# Reading a Nanobody Interface on the Chaperone NapD

The target is NapD from Paracoccaceae, a small chaperone that helps in the maturation of the periplasmic nitrate reductase NapA. The sequence used here may be one domain of it.

Target sequence: MTDELHIASFALRCDPAQTGDLLAALRALPGVTIGTEDAASGKAVVVMEAPDDRTITRTLAEIQLMPGVVNAALVYQHILNTDELTTTEGSPT

The binder is a nanobody, a single antibody domain that reaches its target mainly through three loops, CDR1, CDR2 and CDR3. It is numbered straight along the chain.

Starting binder sequence: QVQLQESGGGLVQPGGSLRLSCAASGSISSDAIMGWYRQPPGKQREWVATINGSGYIDYADSVKGRFAISRDNAKNTVYLQMNDLKPEDTAVYYCNAFDRYDTSWGQGTQVTVSS

Modelled complex:
């Protein structure tokens, strides 16, 4: 049972020769999307949504080990309660 | 920019124990995610264990139950207690920190498990 949504984003710096393969591998990860990318410069902003710390932790470890990842910086991190994401009947508008 | 320095590696018999330490110099944010990775001979670096800023801990399946990660926030130090060591645990062990500035890696410490 999950009652949280974990959101994290990272600015990645990548070896330009490997950026295409890296971006494809990143898009294949559950809950991972590419916010912006510049393959020529090897830069991308990655957004990750996960139900728990376990999923975030293992996905981060996997990304850090991907061929072509040179560096990363945590841009944004937030945890939302799942009730905050859904509107029930009677919510103000 | 954080600099990481590992220590505590060495040669040990199968079934033995070692405790690795990773001392950070400079500032680490309270949100920093710290971990241990290892590179066995002739293989790619692989994840071992992670502890995040809130104290959440996770392990690779191959070491769960034998290794224990811990963190002393006041000292900016992370530890890896390794018990029941096996020849397959032979590797260079790297400390990692991931925060708002960048990822940081230590230089590595050699662990060799051999009879």
């Amino acid at each position: 049972m999950t009652d949280e949504l974990h959101i994290a984003s990272f600015a990645l710096r990548c070896d330009p020769a490997q950026t295409g393969d890296l971006l494809a591998a990143l898009r294949a990860l559950p809950g991972v999307t590419i916010g912006t990318e510049d393959a020529a410069s090897g830069k991308a902003v990655v957004v990750m949504e996960a139900p728990d710390d376990r999923t975030i932790t293992r996905t981060l470890a996997e990304i850090q080990l991907m061929p072509g990842v040179v560096n990363a910086a945590l841009v944004y991190q937030h945890i939302l309660n799942t009730d905050e994401l859904t509107t029930t009947e009677g919510s103000p508008t | 920019q954080v600099q990481l320095q590992e220590s505590g590696g060495g040669l040990v018999q199968p079934g033995g124990s070692l405790r690795l330490s990773c001392a950070a110099s400079g500032s680490i944010s309270s949100d920093a995610i710290m971990g241990w990775y290892r590179q066995p001979p002739g293989k790619q670096r692989e994840w071992v264990a992670t502890i995040n800023g809130s104290g959440y801990i996770d392990y690779a399946d191959s070491v769960k139950g034998r290794f224990a990660i811990s963190r002393d926030n006041a000292k900016n130090t992370v530890y890896l207690q390794m018990n029941d060591l096996k020849p397959e645990d032979t590797a260079v062990y790297y400390c990692n920190a991931f925060d708002r500035y960048d990822t940081s890696w230590g230089q590595g410490t050699q662990v060799t498990v051999s009879s």

The site on the target combines helical residues between D53 and L65 with strand residues F10 and N71 to Q77. One part is polar and charged, with D53, R54 and R58. Another is greasy, with F10, L60, A72, A73 and L74. In the starting complex, CDR2 lies over the first part and CDR3 over the second.

Every complex and every binding outcome below is computed by modeling, not measured, so whether any of these designs really binds is unknown. Each step changes the parent sequence, meaning the best design so far.

## T50L + S54G

Both mutations are in CDR2. T50 packs against target T57, while S54 has no steady contact. Give me a call on T50L + S54G: keep, cut, or indifferent?

Cut; predicted binding worsens, and the parent sequence stays. L50 reaches T57 and A61, N52 gains an H-bond to D53, and W105 packs on L65. However, Y56 loses its H-bond to the backbone of R54 and its packing on T57, and Y59 loses its backbone H-bond to R58. Those losses may outweigh the gains, though the pair doesn't show which mutation is responsible.

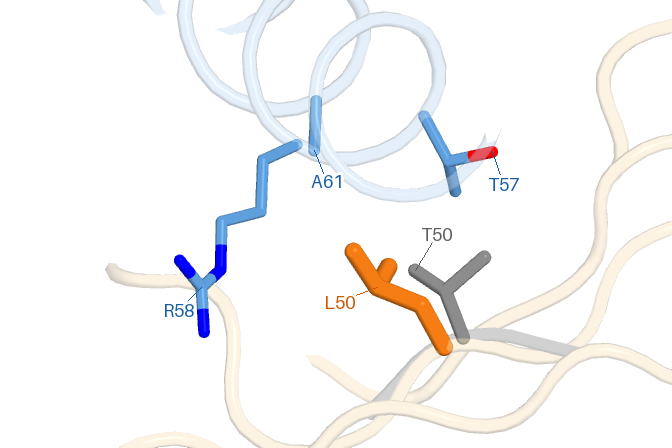
Close-up of T50L near target T57, R58 and A61, with the old side chain in gray, the new one in orange and the target's residues in blue. Here and below, any dashes link polar atoms that lie close in one sampled model; the text counts only contacts that most of the models share.

## Y56H + N96W

In CDR2, Y56 packs on target D53, R54 and T57 and H-bonds to the backbone of R54. In CDR3, N96 H-bonds to Q64. If we swap in the Y56H + N96W variant, does the binder hold onto the target any differently?

Yes, it is predicted to lose hold by a large margin, so the parent sequence stays. The model settles on no reliable placement, so there are no new contacts to read. One possible reason is that tryptophan is far bulkier than asparagine and lacks its amide, but the change at 56 could matter as much.

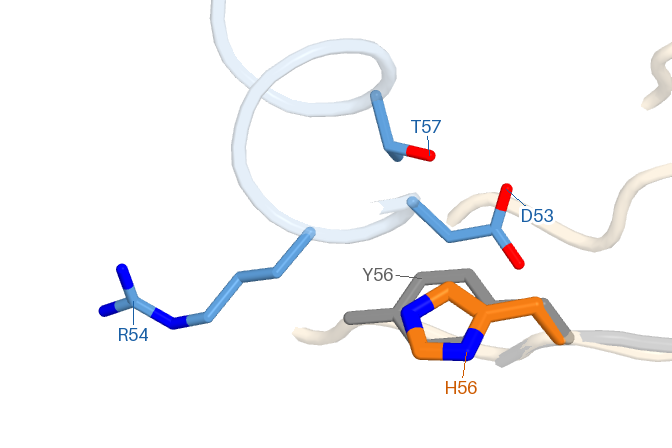
Close-up of Y56H, laid onto the earlier design's pose, near target D53, R54 and T57.

## D58N + F98R

D58, in CDR2, forms a salt bridge with target R58. F98, in CDR3, packs on F10, L60, A72, A73 and L74. Does the D58N + F98R variant still hold onto the target as well as before?

No, it is predicted to hold on much less well, and the parent sequence is kept. Again the modeled pose can't be trusted in detail. The chemistry is unfavorable at both positions: asparagine has no charge to pair with R58, and arginine brings a charge to a greasy patch. The step can't divide the loss between them.

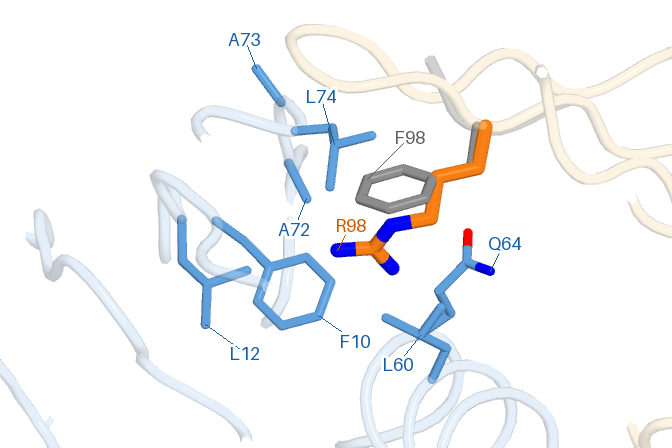
Close-up of F98R, laid onto the earlier design's pose, near target F10, L12, L60, Q64, A72, A73 and L74.

## F98Y + D102Y

Both mutations are in CDR3. F98 sits in the same greasy patch, and D102 only grazes target N71, A72 and A73. Statement: F98Y + D102Y would impair recognition of the target. True?

True; recognition is predicted to be badly impaired, and the parent sequence stays. No dependable pose emerges. Tyrosine adds a polar hydroxyl at 98 and considerable bulk at 102, and either could be the problem.

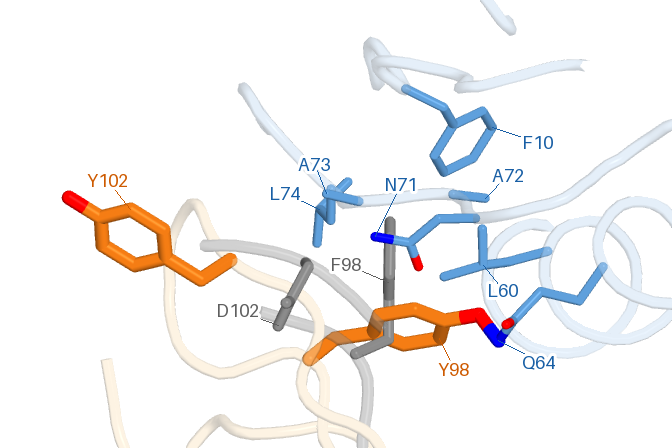
Close-up of F98Y and D102Y near target F10, L60, Q64, N71, A72, A73 and L74.

## Y101N + D102W

These CDR3 neighbors make only light contact, Y101 with target A73 and D102 with N71, A72 and A73. Give me a call on Y101N + D102W: keep, cut, or indifferent?

Cut; binding is predicted to worsen, so the parent sequence stays. N101 gains a backbone-to-backbone H-bond with L74, and T103 now packs on N71, yet W102 still only grazes A72 and A73. Over in CDR2, Y56 loses its H-bond to the backbone of R54 and its packing on T57. Perhaps the large tryptophan shifts how the binder sits, but the two mutations aren't separated.

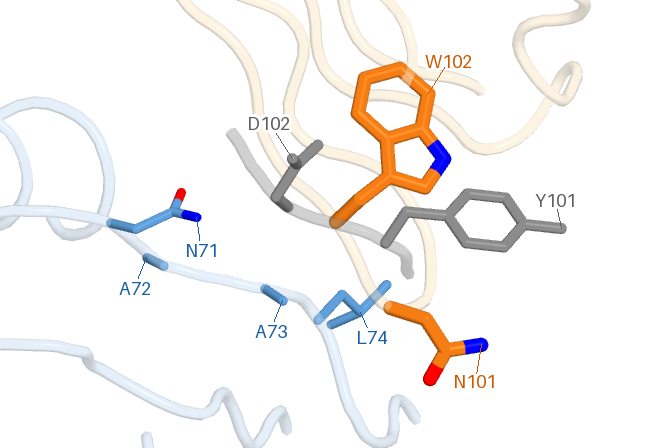
Close-up of Y101N and D102W near target N71, A72, A73 and L74.

## R100S

R100, in CDR3, H-bonds through its side chain to the backbone of target V75. If we swap in the R100S variant, does the binder hold onto the target any differently?

Not really; predicted binding is about the same, and the parent sequence stays. S100 lightly touches A73 and L74, and the H-bond to V75 is gone. That bond probably contributes little in the model.

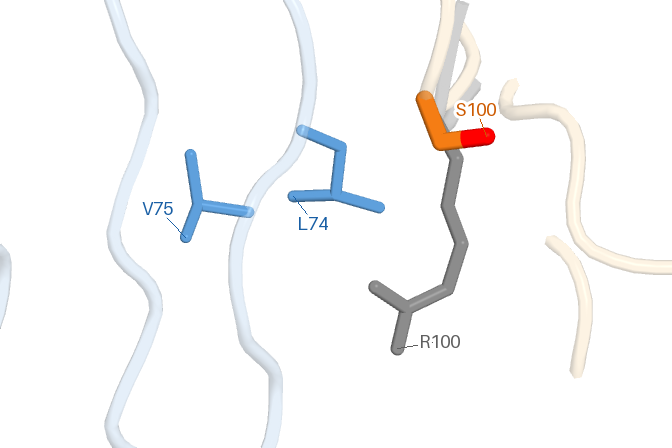
Close-up of R100S near target L74 and V75.

## D58V + N96Y

D58 forms its CDR2 salt bridge with target R58, and N96 H-bonds to Q64 from CDR3. Does the D58V + N96Y variant still hold onto the target as well as before?

No, the prediction is a far weaker hold, and the parent sequence stays. The model gives no pose firm enough to interpret. Valine can't pair with the positive charge of R58, which may explain part of the loss, but N96Y changes at the same time.

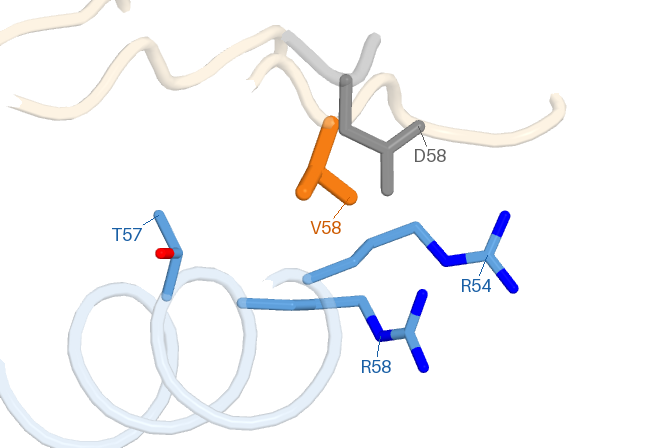
Close-up of D58V near target R54, T57 and R58.

## N52M + D102G

N52, in CDR2, just brushes target D53, and D102, in CDR3, lightly touches N71, A72 and A73. Statement: N52M + D102G would impair recognition of the target. True?

Not true; recognition is predicted to improve, and this variant becomes the parent sequence. M52 now packs on D53, while G102 keeps the same light contacts as before. Methionine's longer side chain may help it reach the target, but the step doesn't show how much of the gain belongs to either mutation.

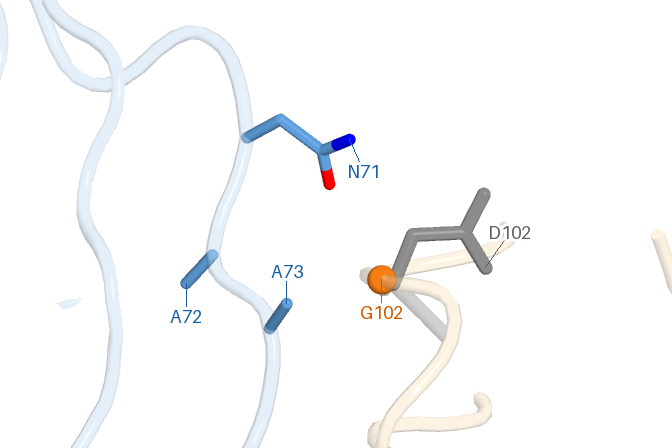
Close-up of D102G near target N71, A72 and A73.

## I33F

I33, in CDR1, lightly touches target L60 and Q77. Give me a call on I33F: keep, cut, or indifferent?

Keep; predicted binding improves, and F33 joins the parent sequence. The new side chain packs on I56, L60, L74 and Q77. With only one mutation made, the gain belongs to it, and the likely reason is that a larger aromatic ring covers more of this mostly greasy surface.

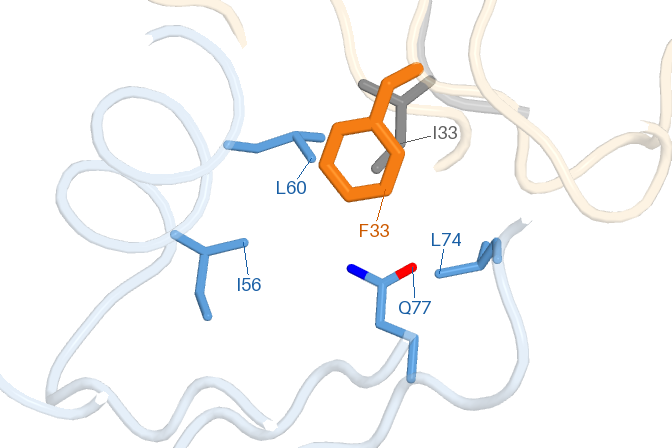
Close-up of I33F near target I56, L60, L74 and Q77.

## T50L alone

T50 still packs on target T57, and this time it changes by itself. If we swap in the T50L variant, does the binder hold onto the target any differently?

Yes, it is predicted to lose hold, so the parent sequence keeps T50. L50 still packs on T57, and W47 now does too. These contacts don't explain the loss.

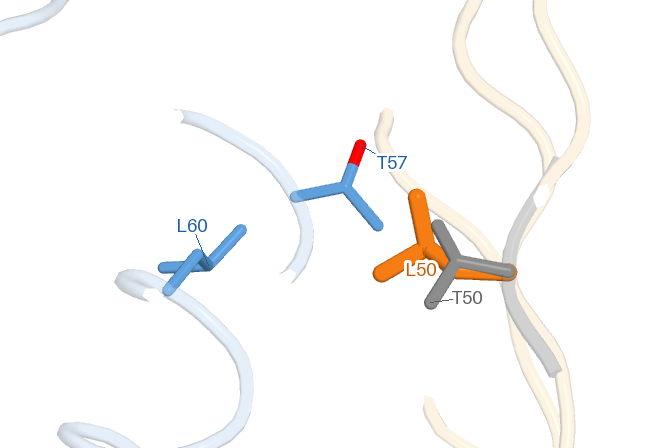
Close-up of T50L near target T57 and L60.

## F33I + F98L

F33 packs on target I56, L60, L74 and Q77 from CDR1, and F98 packs on F10, L60, A72, A73 and L74 from CDR3. Does the F33I + F98L variant still hold onto the target as well as before?

Yes, just about as well, by prediction; the parent sequence stays. I33 packs on F10 and L60, and L98 on F10, L60, Q64, A72 and L74, while W47 picks up T57. Since isoleucine at 33 is predicted to be weaker than phenylalanine, leucine at 98 may be making up the difference.

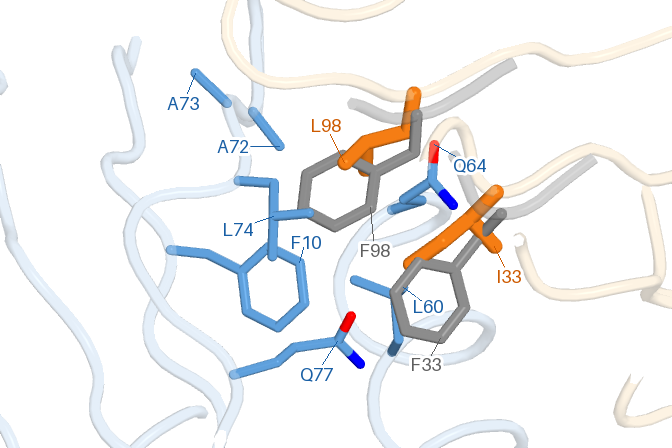
Close-up of F33I and F98L near target F10, L60, Q64, A72, A73, L74 and Q77.

## Y56F

Y56, in CDR2, packs on target D53 and R54 and H-bonds to the backbone of R54. Statement: Y56F would impair recognition of the target. True?

Not true; recognition is predicted to stay steady, and the parent sequence is unchanged. F56 gives up the H-bond but packs on D53, R54 and T57, and D58 also packs on R54. The aromatic ring seems to matter more here than the hydroxyl.

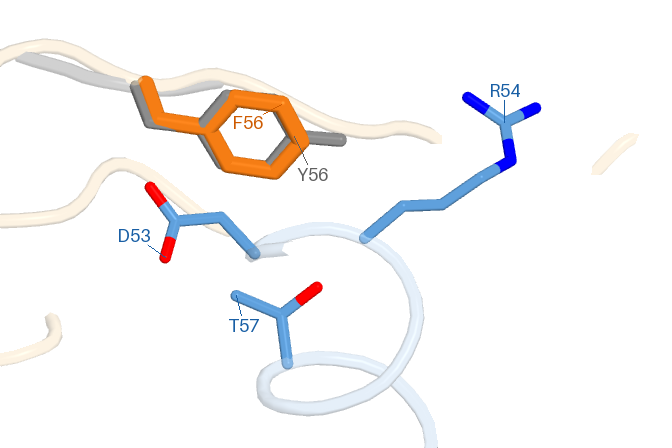
Close-up of Y56F near target D53, R54 and T57.

## S54N

S54, in CDR2, lightly touches target D53. Give me a call on S54N: keep, cut, or indifferent?

Indifferent; predicted binding is flat, and the parent sequence keeps S54. N54 gains an H-bond to D53, but Y56 loses its H-bond to the backbone of R54. The two changes may roughly cancel.

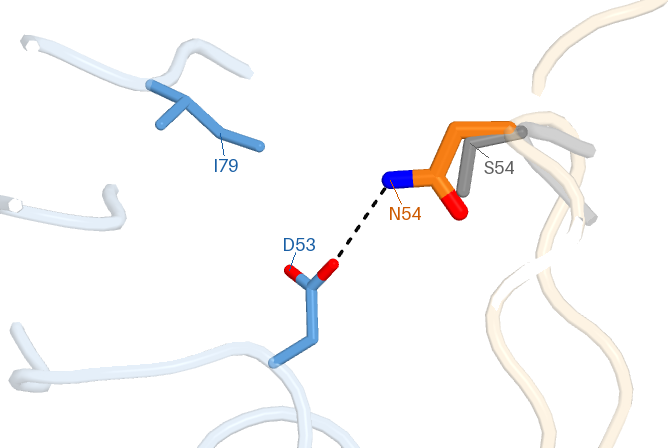
Close-up of S54N near target D53 and I79.

## Y56L

Y56 again packs on target D53 and R54 and H-bonds to the backbone of R54. If we swap in the Y56L variant, does the binder hold onto the target any differently?

Yes, it is predicted to lose hold severely, and the parent sequence stays. L56 packs only on D53, although D58 gains packing on R54. Leucine is greasy but has no ring, so it probably can't replace the broad, flat face of tyrosine or phenylalanine.

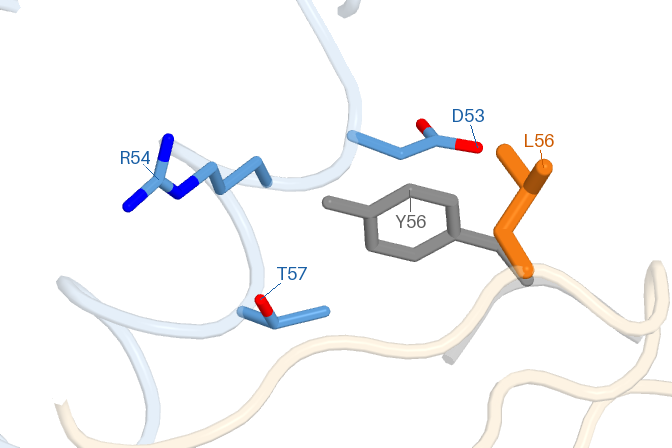
Close-up of Y56L near target D53, R54 and T57.

## S54N + F98I

S54 lightly touches target D53, and F98 packs on F10, L60, A72, A73 and L74. Does the S54N + F98I variant still hold onto the target as well as before?

Yes, and even better, by prediction; both mutations enter the parent sequence. N54 H-bonds to D53, and I98 packs on F10, L60, Q64 and A72. F33 adds F10, while M52 and Y56 add T57, though Y56 loses its H-bond to the backbone of R54. Because S54N alone is flat on this same parent, the gain probably depends on F98I, alone or in combination; a compact greasy side chain seems to suit this patch.

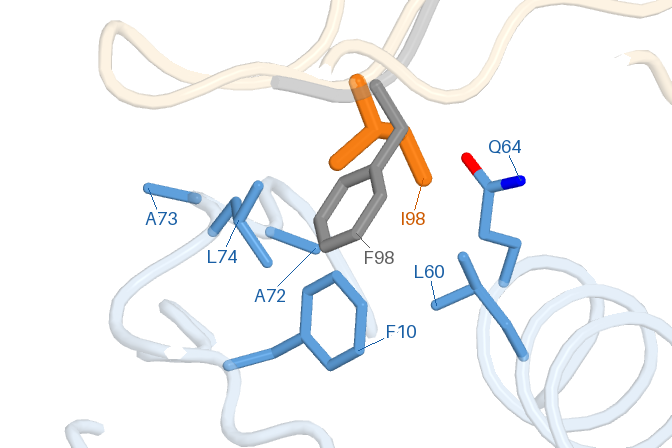
Close-up of F98I near target F10, L60, Q64, A72, A73 and L74.

## R100P + G102T

Both CDR3 residues make light contact, R100 with target A73, L74 and V75, and G102 with N71, A72 and A73. Statement: R100P + G102T would impair recognition of the target. True?

True; recognition is predicted to be impaired, so the parent sequence stays. P100 grazes only L74, and T102 grazes A72 and A73. I98 gains A73, but D31 loses its packing on L74, and M52 and Y56 lose theirs on T57. Proline's rigidity may disturb the loop, though G102T could contribute too.

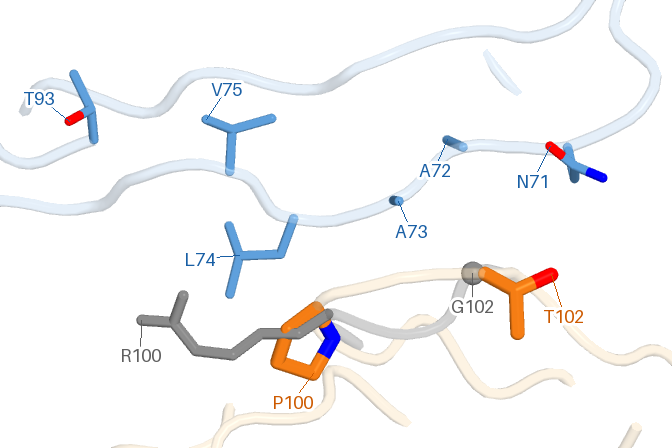
Close-up of R100P and G102T near target N71, A72, A73, L74, V75 and T93.

## The best design

The last parent sequence is the overall best, and it is predicted to bind far better than the start. It carries I33F, N52M, S54N, F98I and D102G.

Final binder sequence: QVQLQESGGGLVQPGGSLRLSCAASGSISSDAFMGWYRQPPGKQREWVATIMGNGYIDYADSVKGRFAISRDNAKNTVYLQMNDLKPEDTAVYYCNAIDRYGTSWGQGTQVTVSS

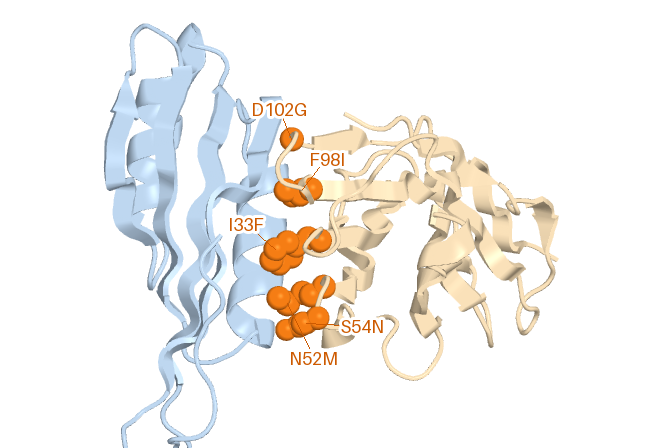
The whole final complex, with the target in pale blue, the binder in pale orange and the side chains that differ from the start as orange spheres.

## What this target wants from a binder

Against the greasy patch of F10, L60, A72 and L74, the predictions favor a large aromatic at 33 and a purely greasy side chain at 98. Isoleucine looks best at 98, and leucine seems tolerable. Arginine and tyrosine there appear only in pairs that fare far worse, so they are best avoided, with some doubt.

Over D53, R54 and T57, position 56 needs an aromatic ring: phenylalanine matches tyrosine, but leucine does not. Threonine is favored over leucine at 50. Methionine at 52 and asparagine at 54 both belong to the best design, though neither is shown to help by itself.

Facing R58, an acid at 58 makes sense, since both variants without it collapse, each alongside another mutation. Asparagine at 96, which H-bonds to Q64, deserves the same cautious protection.

Position 100 tolerates serine, while proline is suspect. At 102, glycine is the choice in the best design, and tyrosine, tryptophan and threonine all appear in losing pairs. Y37, R45, W47, D61, D99 and T103 also contact the target, but they are never mutated here, so their importance remains untested.